# Minibinder swaps against a Bacteroidota HEAT repeat protein

A glutamate set beside a patch of leucine, valine and methionine side chains marks the binding site on this target, a HEAT repeat-containing protein from Bacteroidota. All structures and binding outcomes here are computed, and none has been measured.

Target sequence: MTRKELLDLIVSWENLPLLVQEIQTNPEKLKLLFELTFKSNHPKSWRAAYIVDKINDNHPELIDPFIPQIIFSLKTETSSSKKRHYLKLISQHKFSPKHHAFLMDYSLNCFTSAGEPVAIRVHALQILFNISEQEPDLKPELLSVIEHELELHATAGITSRGKKLARMLAKQIARS

Starting binder, 64 residues: MSREDREIMAELEAVLDEVGASESARTFARAYYRKLIRNPGRPKSPREDLEWMKRVLREAARRR

This is the structural model for those sequences.
């Protein structure tokens, strides 16, 4: 299967469950899917990111090796749809501490931007929480930031998750 | 970075020293401050953003 043939299948958007299964059982097709996700400028190439996300739902072990490339791609991604999928994937996987400074900065920017879609803000907040699990000294600062941001820019979608993570952080700080 | 920006950053570092922030917390605080100054939806001047940051850091310190 060529890159063009896979793109044509993704653009047709037909029989998506079958396409997902075919890709997840074939390592070469999975690599092509990631190439399309990161490199294609086709207006519907965001569908490649969607398929990666669907594979992740049931087979996260297949996505895990690509997390460093997803983090790299995030740095220059301009598609809101691809960005949303990348942040979700990163939020559900472990990543090397060498990425903490970049992800912290990127995630804070997303979380604190009232104009960002709720899903992007939620995934960014989860990434910050995940970083605090590996860097526990950060937890009081993260908790304080969450509480202040919710007072300033509360929306229904971000308020629920923000309050949940704040409660978890407060409990963790009290036990430490 | 302007002279005013350097002075404000020096005050931020002084607050980080006052509260005894770890290197991880300093990295986080600096990143958050940079987002505050770029977010025009707040009643913010650079000085007001610094005062907000001081409250955030001092409240975090009280929880330790």
């Amino acid at each position: 299967m060529t890159r063009k043939e896979l793109l044509d299948l993704i653009v047709s958007w037909e029989n998506l469950p079958l396409l997902v299964q075919e890709i997840q059982t074939n390592p070469e097709k999975l690599k092509l899917l990631f190439e399309l996700t990161f490199k294609s400028n086709h207006p519907k190439s965001w569908r490649a990111a969607y398929i990666v996300d669907k594979i992740n739902d049931n087979h996260p072990e297949l996505i895990d090796p690509f997390i460093p490339q997803i983090i790299f791609s995030l740095k220059t991604e301009t598609s809101s749809s691809k960005k949303r999928h990348y942040l979700k994937l990163i939020s559900q996987h472990k990543f090397s501490p060498k990425h903490h400074a970049f992800l912290m900065d990127y995630s804070l920017n997303c979380f604190t931007s009232a104009g960002e879609p709720v899903a992007i803000r939620v995934h960014a907040l989860q990434i910050l929480f995940n970083i605090s699990e590996q860097e526990p000294d950060l937890k009081p600062e993260l908790l304080s930031v969450i509480e202040h941001e919710l007072e300033l820019h509360a929306t229904a979608g971000i308020t629920s998750r923000g309050k949940k993570l704040a409660r978890m952080l407060a409990k963790q700080i009290a036990r430490s | 970075m302007s002279r005013e920006d350097r002075e404000i950053m020096a005050e931020l570092e002084a607050v980080l020293d006052e509260v005894g922030a770890s290197e991880s917390a300093r990295t986080f605080a600096r990143a958050y401050y940079r987002k505050l100054i770029r977010n025009p939806g707040r009643p913010k001047s650079p000085r007001e953003d610094l005062e907000w940051m001081k409250r955030v850091l001092r409240e975090a310190a009280r929880r330790r």

That glutamate is the target's E141, and the binder faces the site mainly with helices 2 and 3. Every swap changes a binder residue, and each trial is compared with the working design, the best variant up to that point.

## Trial 1: A25V

A25, on helix 2, only grazes the target's D137 and E141. Valine is predicted to be advantageous and enters the working design. It rests against both residues and target L138, while the binder's W52 and V56 gain contacts. The larger side chain probably fills space that alanine leaves empty.

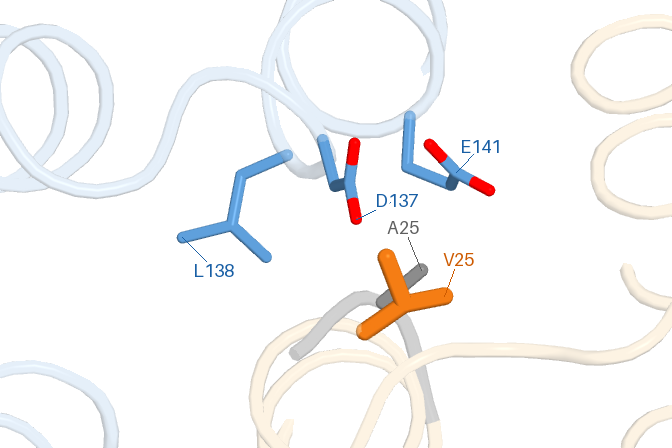
A25V beside D137, L138 and E141, with the old side chain gray, the new one orange and target residues blue. These views use one predicted model apiece and draw its polar contacts as dashes; the description keeps to bonds found in a majority of the models.

## Trial 2: K35A

K35, on helix 2, forms a salt bridge with target D105 and touches N109. The alanine variant ranks higher and is carried forward. A35 sits against target L108 and N109, and the binder's R34 and R38 now pair with D105. Removing the lysine may free that acid for the arginines.

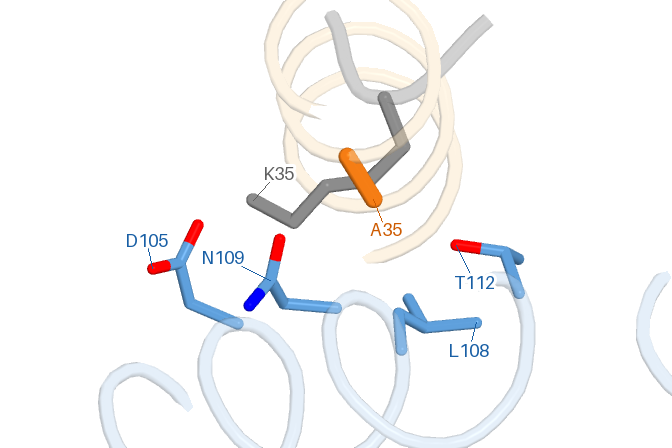
K35A with target residues D105, L108, N109 and T112.

## Trial 3: K44L

The loop residue K44 lies against target H148. Leucine is predicted to be tolerated, leaving the working design unchanged. It contacts target L152 instead, and binder Y32 stops packing against E149, so gains and losses may cancel.

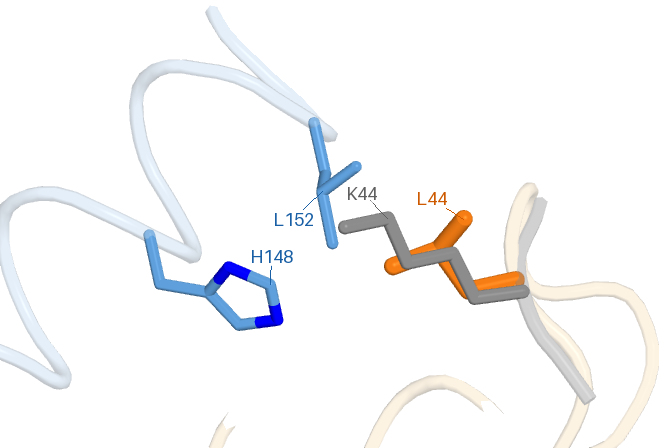
K44L with the target's H148 and L152.

## Trial 4: L36V

L36, on helix 2, just brushes target E149. With valine the design ranks about the same, and the swap is set aside. V36 has no lasting target contact, and binder R42 loses a hydrogen bond to H153. Neither interaction appears to contribute much.

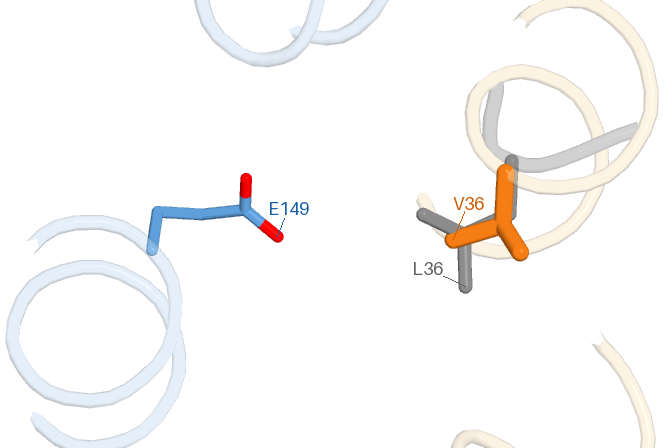
L36V near target E149.

## Trial 5: S24T

S24, on helix 2, hydrogen-bonds to target E135 and touches L138. Threonine makes little predicted difference and is not kept. Its hydroxyl preserves the bond to E135, as suits a conservative swap, although the L138 contact goes.

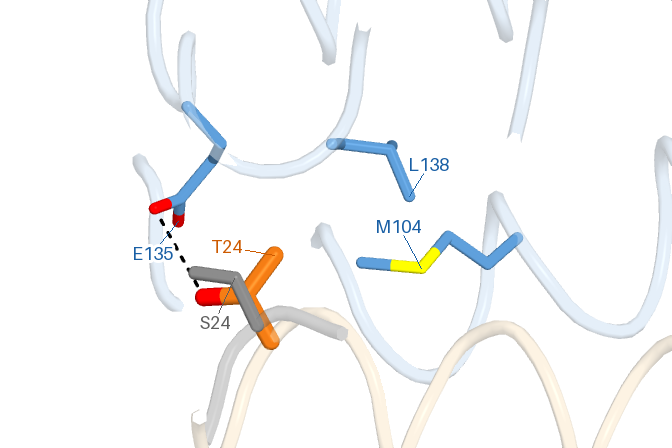
S24T with target residues M104, E135 and L138.

## Trial 6: F28Y, A31G and R64K

F28 nestles among the target's M104, L108, L138, E141, L142 and V145. A31 touches M104 and D105, and R64 bonds to E141 and the D137 backbone. This variant is a far poorer predicted binder and is dropped.

Y28 keeps the same neighbours and K64 the same polar bonds, but G31 hardly reaches the target. Burying a hydroxyl among hydrophobic side chains could be costly, and glycine could loosen helix 2, though the effects cannot be separated.

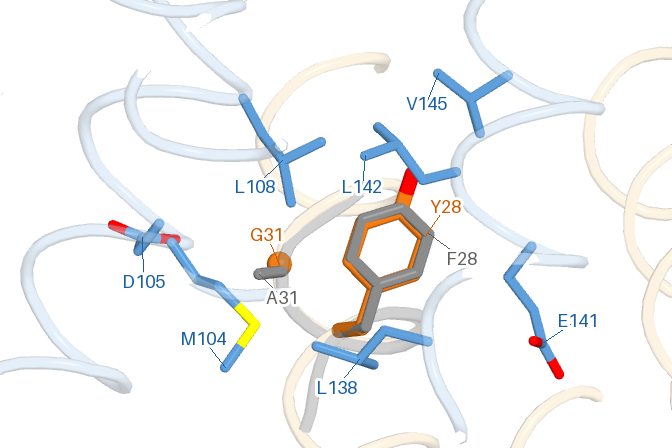
F28Y and A31G with target residues including M104, D105, L108 and L142.

## Trial 7: V25Y, Y32S and L36H

V25 touches target D137 and E141. Y32 lies across L108, T112 and V145 and hydrogen-bonds to E149, which L36 skims. Together the swaps are predicted to be severely damaging, so the working design stands.

The binder cannot be placed reliably, so its new contacts are unknown. Crowding at position 25 and loss of the ring at 32 are both plausible causes.

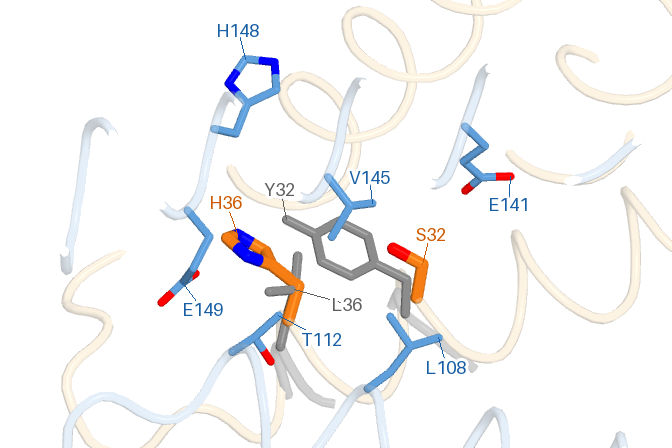
Y32S and L36H with target residues including L108, T112, V145 and E149.

## Trial 8: S24R, R34K and R42N

S24 bonds to target E135, R34 to D105, and the loop residue R42 to E149 and H153. The combination ranks level with the working design and is not adopted. R24 and K34 form salt bridges with E135 and D105 respectively, while N42 leaves the interface. New contacts from the binder's W52 and V56 may offset that loss.

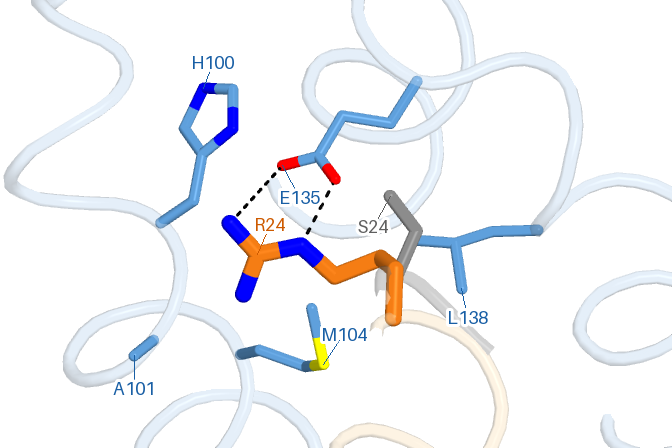
S24R with target residues including M104, E135 and L138.

## Trial 9: S24I

Isoleucine removes the hydroxyl through which S24 bonds to target E135. The swap is expected neither to help nor to hurt, and serine stays. I24 leans on the target's M104, E135 and L138, suggesting that nonpolar contact can replace the hydrogen bond.

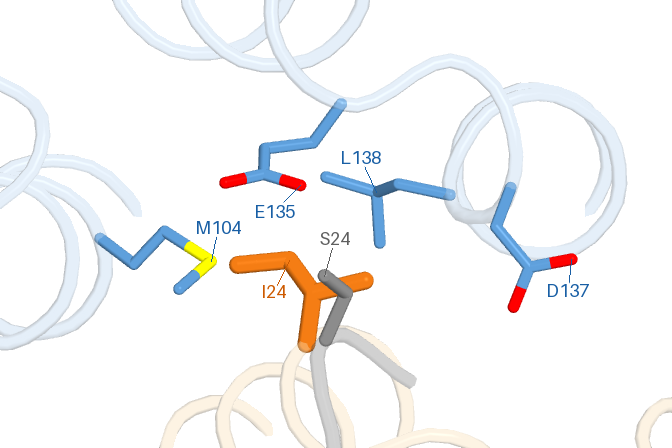
S24I with the target's M104, E135, D137 and L138.

## Trial 10: Y33I, L36V and K44L

Y33, on helix 2, has no persistent target contact, L36 grazes target E149, and K44 touches H148. This set is predicted to stabilize the complex, and all three swaps join the working design.

L44 meets target L152, and binder R42 gains a hydrogen bond to the T112 backbone, while I33 and V36 sit off the interface. L36V and K44L are each neutral alone, so either Y33I or the combination could be responsible. The contacts do not settle which.

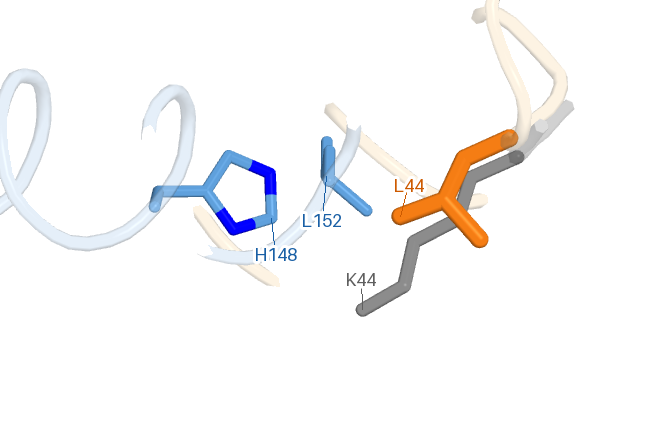
K44L, one of the three swaps, with target H148 and L152.

## Trial 11: D49E

D49, on helix 3, hydrogen-bonds to target H148. Glutamate leaves the ranking essentially unchanged and is not retained. It keeps the bond and adds packing against H148, perhaps balanced by the loss of binder Y32's hydrogen bond to E149.

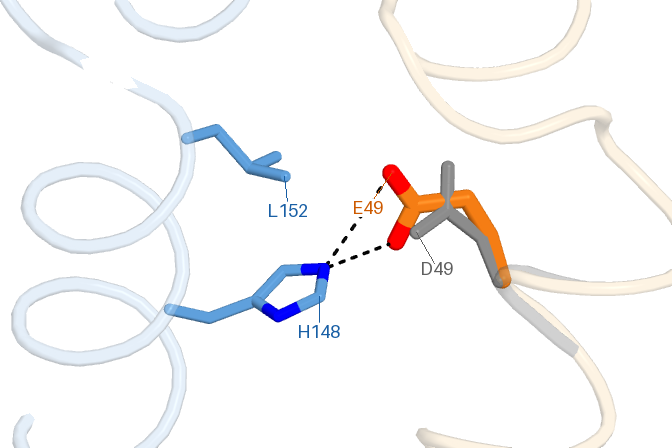
D49E near target H148 and L152.

## Trial 12: A31V, Y32Q and R34V

A31 touches target M104 and D105, Y32 covers L108, T112 and V145 while bonding to E149, and R34 pairs with D105. The variant ranks far lower and is discarded.

V31 now touches target A101, Q32 reaches only L108, and V34 has no stable partner. Losing the ring and the salt bridge while adding bulk at 31 may unseat helix 2, but no single swap can be blamed.

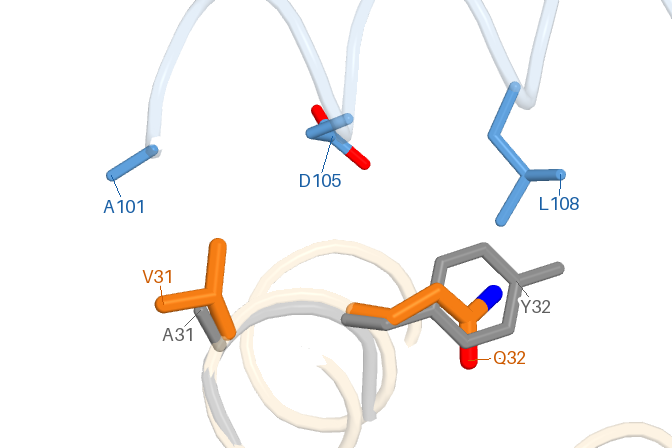
Y32Q and A31V with target A101, D105 and L108, the old binder overlaid on the new pose.

## Trial 13: F28Y, A35R and N39Y

F28 occupies the hydrophobic patch, A35 touches target L108 and N109, and the loop residue N39 hydrogen-bonds to T112 and the N109 backbone. These swaps are expected to hurt greatly, and none is kept.

Y28 retains its neighbours and R35 bonds to target T112 and S113, but Y39 disengages and binder R38 loses D105. A buried hydroxyl is again a suspect, as are the lost loop bonds and the return of positive charge at 35.

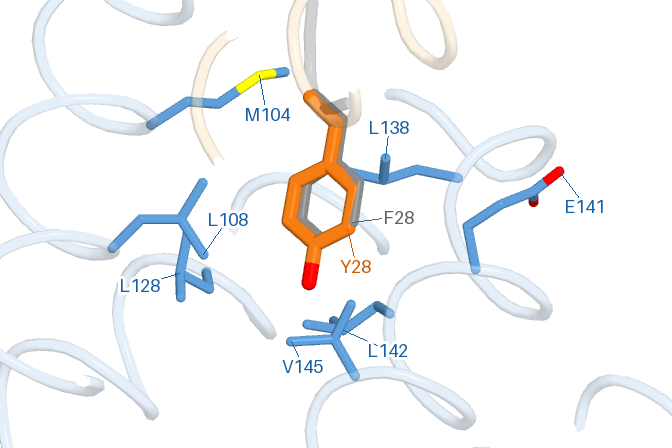
F28Y among target residues including M104, L108, L128 and L142.

## Trial 14: F28L, A35N and W52S

F28 reaches across the patch to target V145, and A35 meets L108 and N109. W52, on helix 3, covers S144, V145 and H148. The result is a poorer predicted binder, so the working design holds.

L28 falls short of V145, and S52 scarcely reaches H148. N35 bonds to target N109 and the D105 backbone, while binder N39 loses its hydrogen bonds. Reduced aromatic coverage around V145 is one likely contributor.

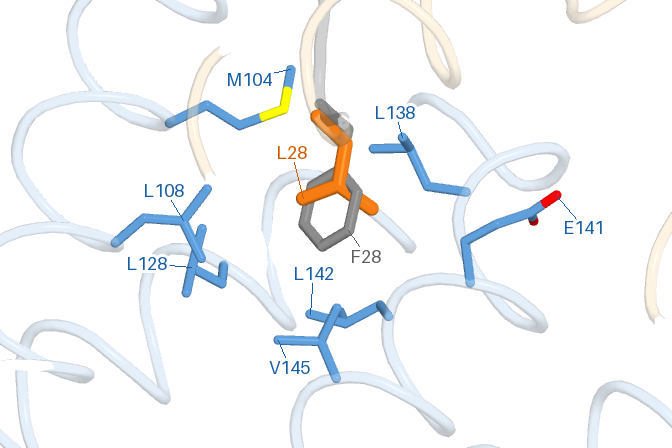
F28L among target residues including L108, L138, L142 and V145.

## Trial 15: A35M

A35 rests against target L108 and N109. Methionine is predicted to be tolerated without benefit, and alanine remains. M35 touches N109 and T112, while binder N39 loses its hydrogen bonds. A longer uncharged side chain seems to fit by trading its neighbours' contacts for its own.

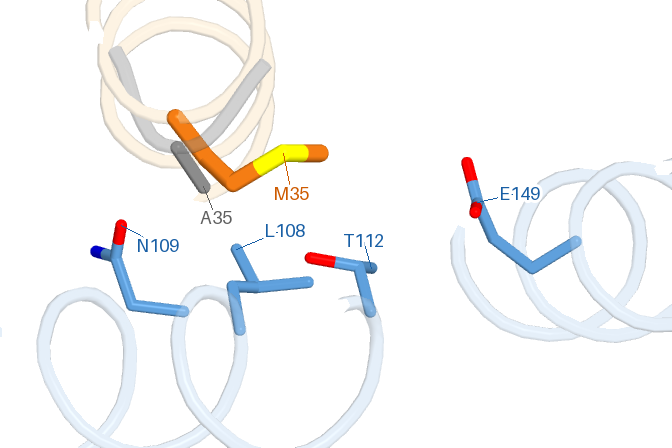
A35M with target L108, N109, T112 and E149.

## Trial 16: A35S

Serine adds a hydroxyl where A35 meets target L108 and N109. The variant ranks about equally and is not carried forward. S35 keeps both contacts and hydrogen-bonds to target T112, which may only repay the cost of taking the hydroxyl out of water.

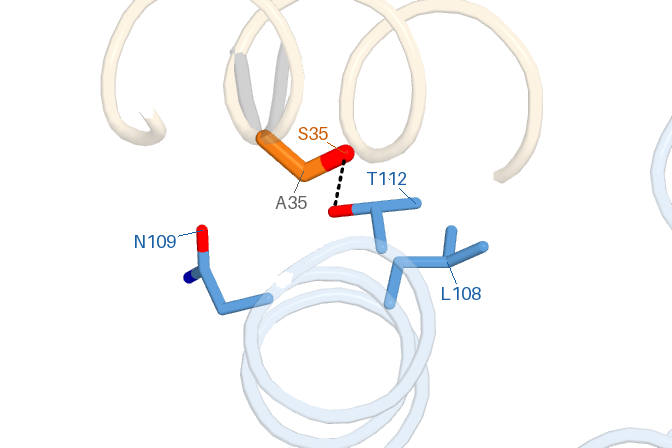
A35S with target L108, N109 and T112.

## The design with A25V, Y33I, K35A, L36V and K44L

The best design overall comes from trial 10. It ranks far higher than the start, and its interface is predicted with confidence.

Final sequence: MSREDREIMAELEAVLDEVGASESVRTFARAYIRAVIRNPGRPLSPREDLEWMKRVLREAARRR

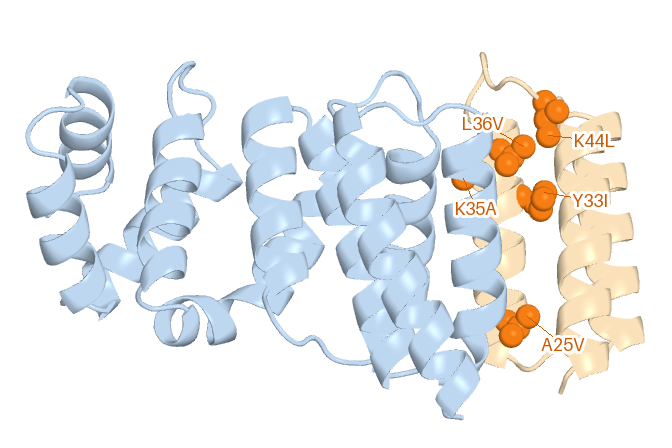
The final complex, with the target pale blue, the binder pale orange and side chains that differ from the start as orange spheres.

## What this target wants from a binder

The predictions favor a helix that sets F28 into the target's hydrophobic patch and lays Y32 across L108, T112 and V145, with W52 covering S144, V145 and H148 from the next helix. Support for these aromatics comes from contacts and combined swaps, so their individual contributions remain uncertain.

Binder position 25 favors valine over alanine. Position 35 suits an uncharged alanine, serine or methionine, with R34 and R38 nearby to pair with target D105. Positions 24, 36, 44 and 49 are more forgiving.

The changes to avoid are those found in the lower-ranked combinations, chiefly tyrosine at 28, loss of the ring at 28, 32 or 52, glycine or valine at 31, and tyrosine at 25 or 39.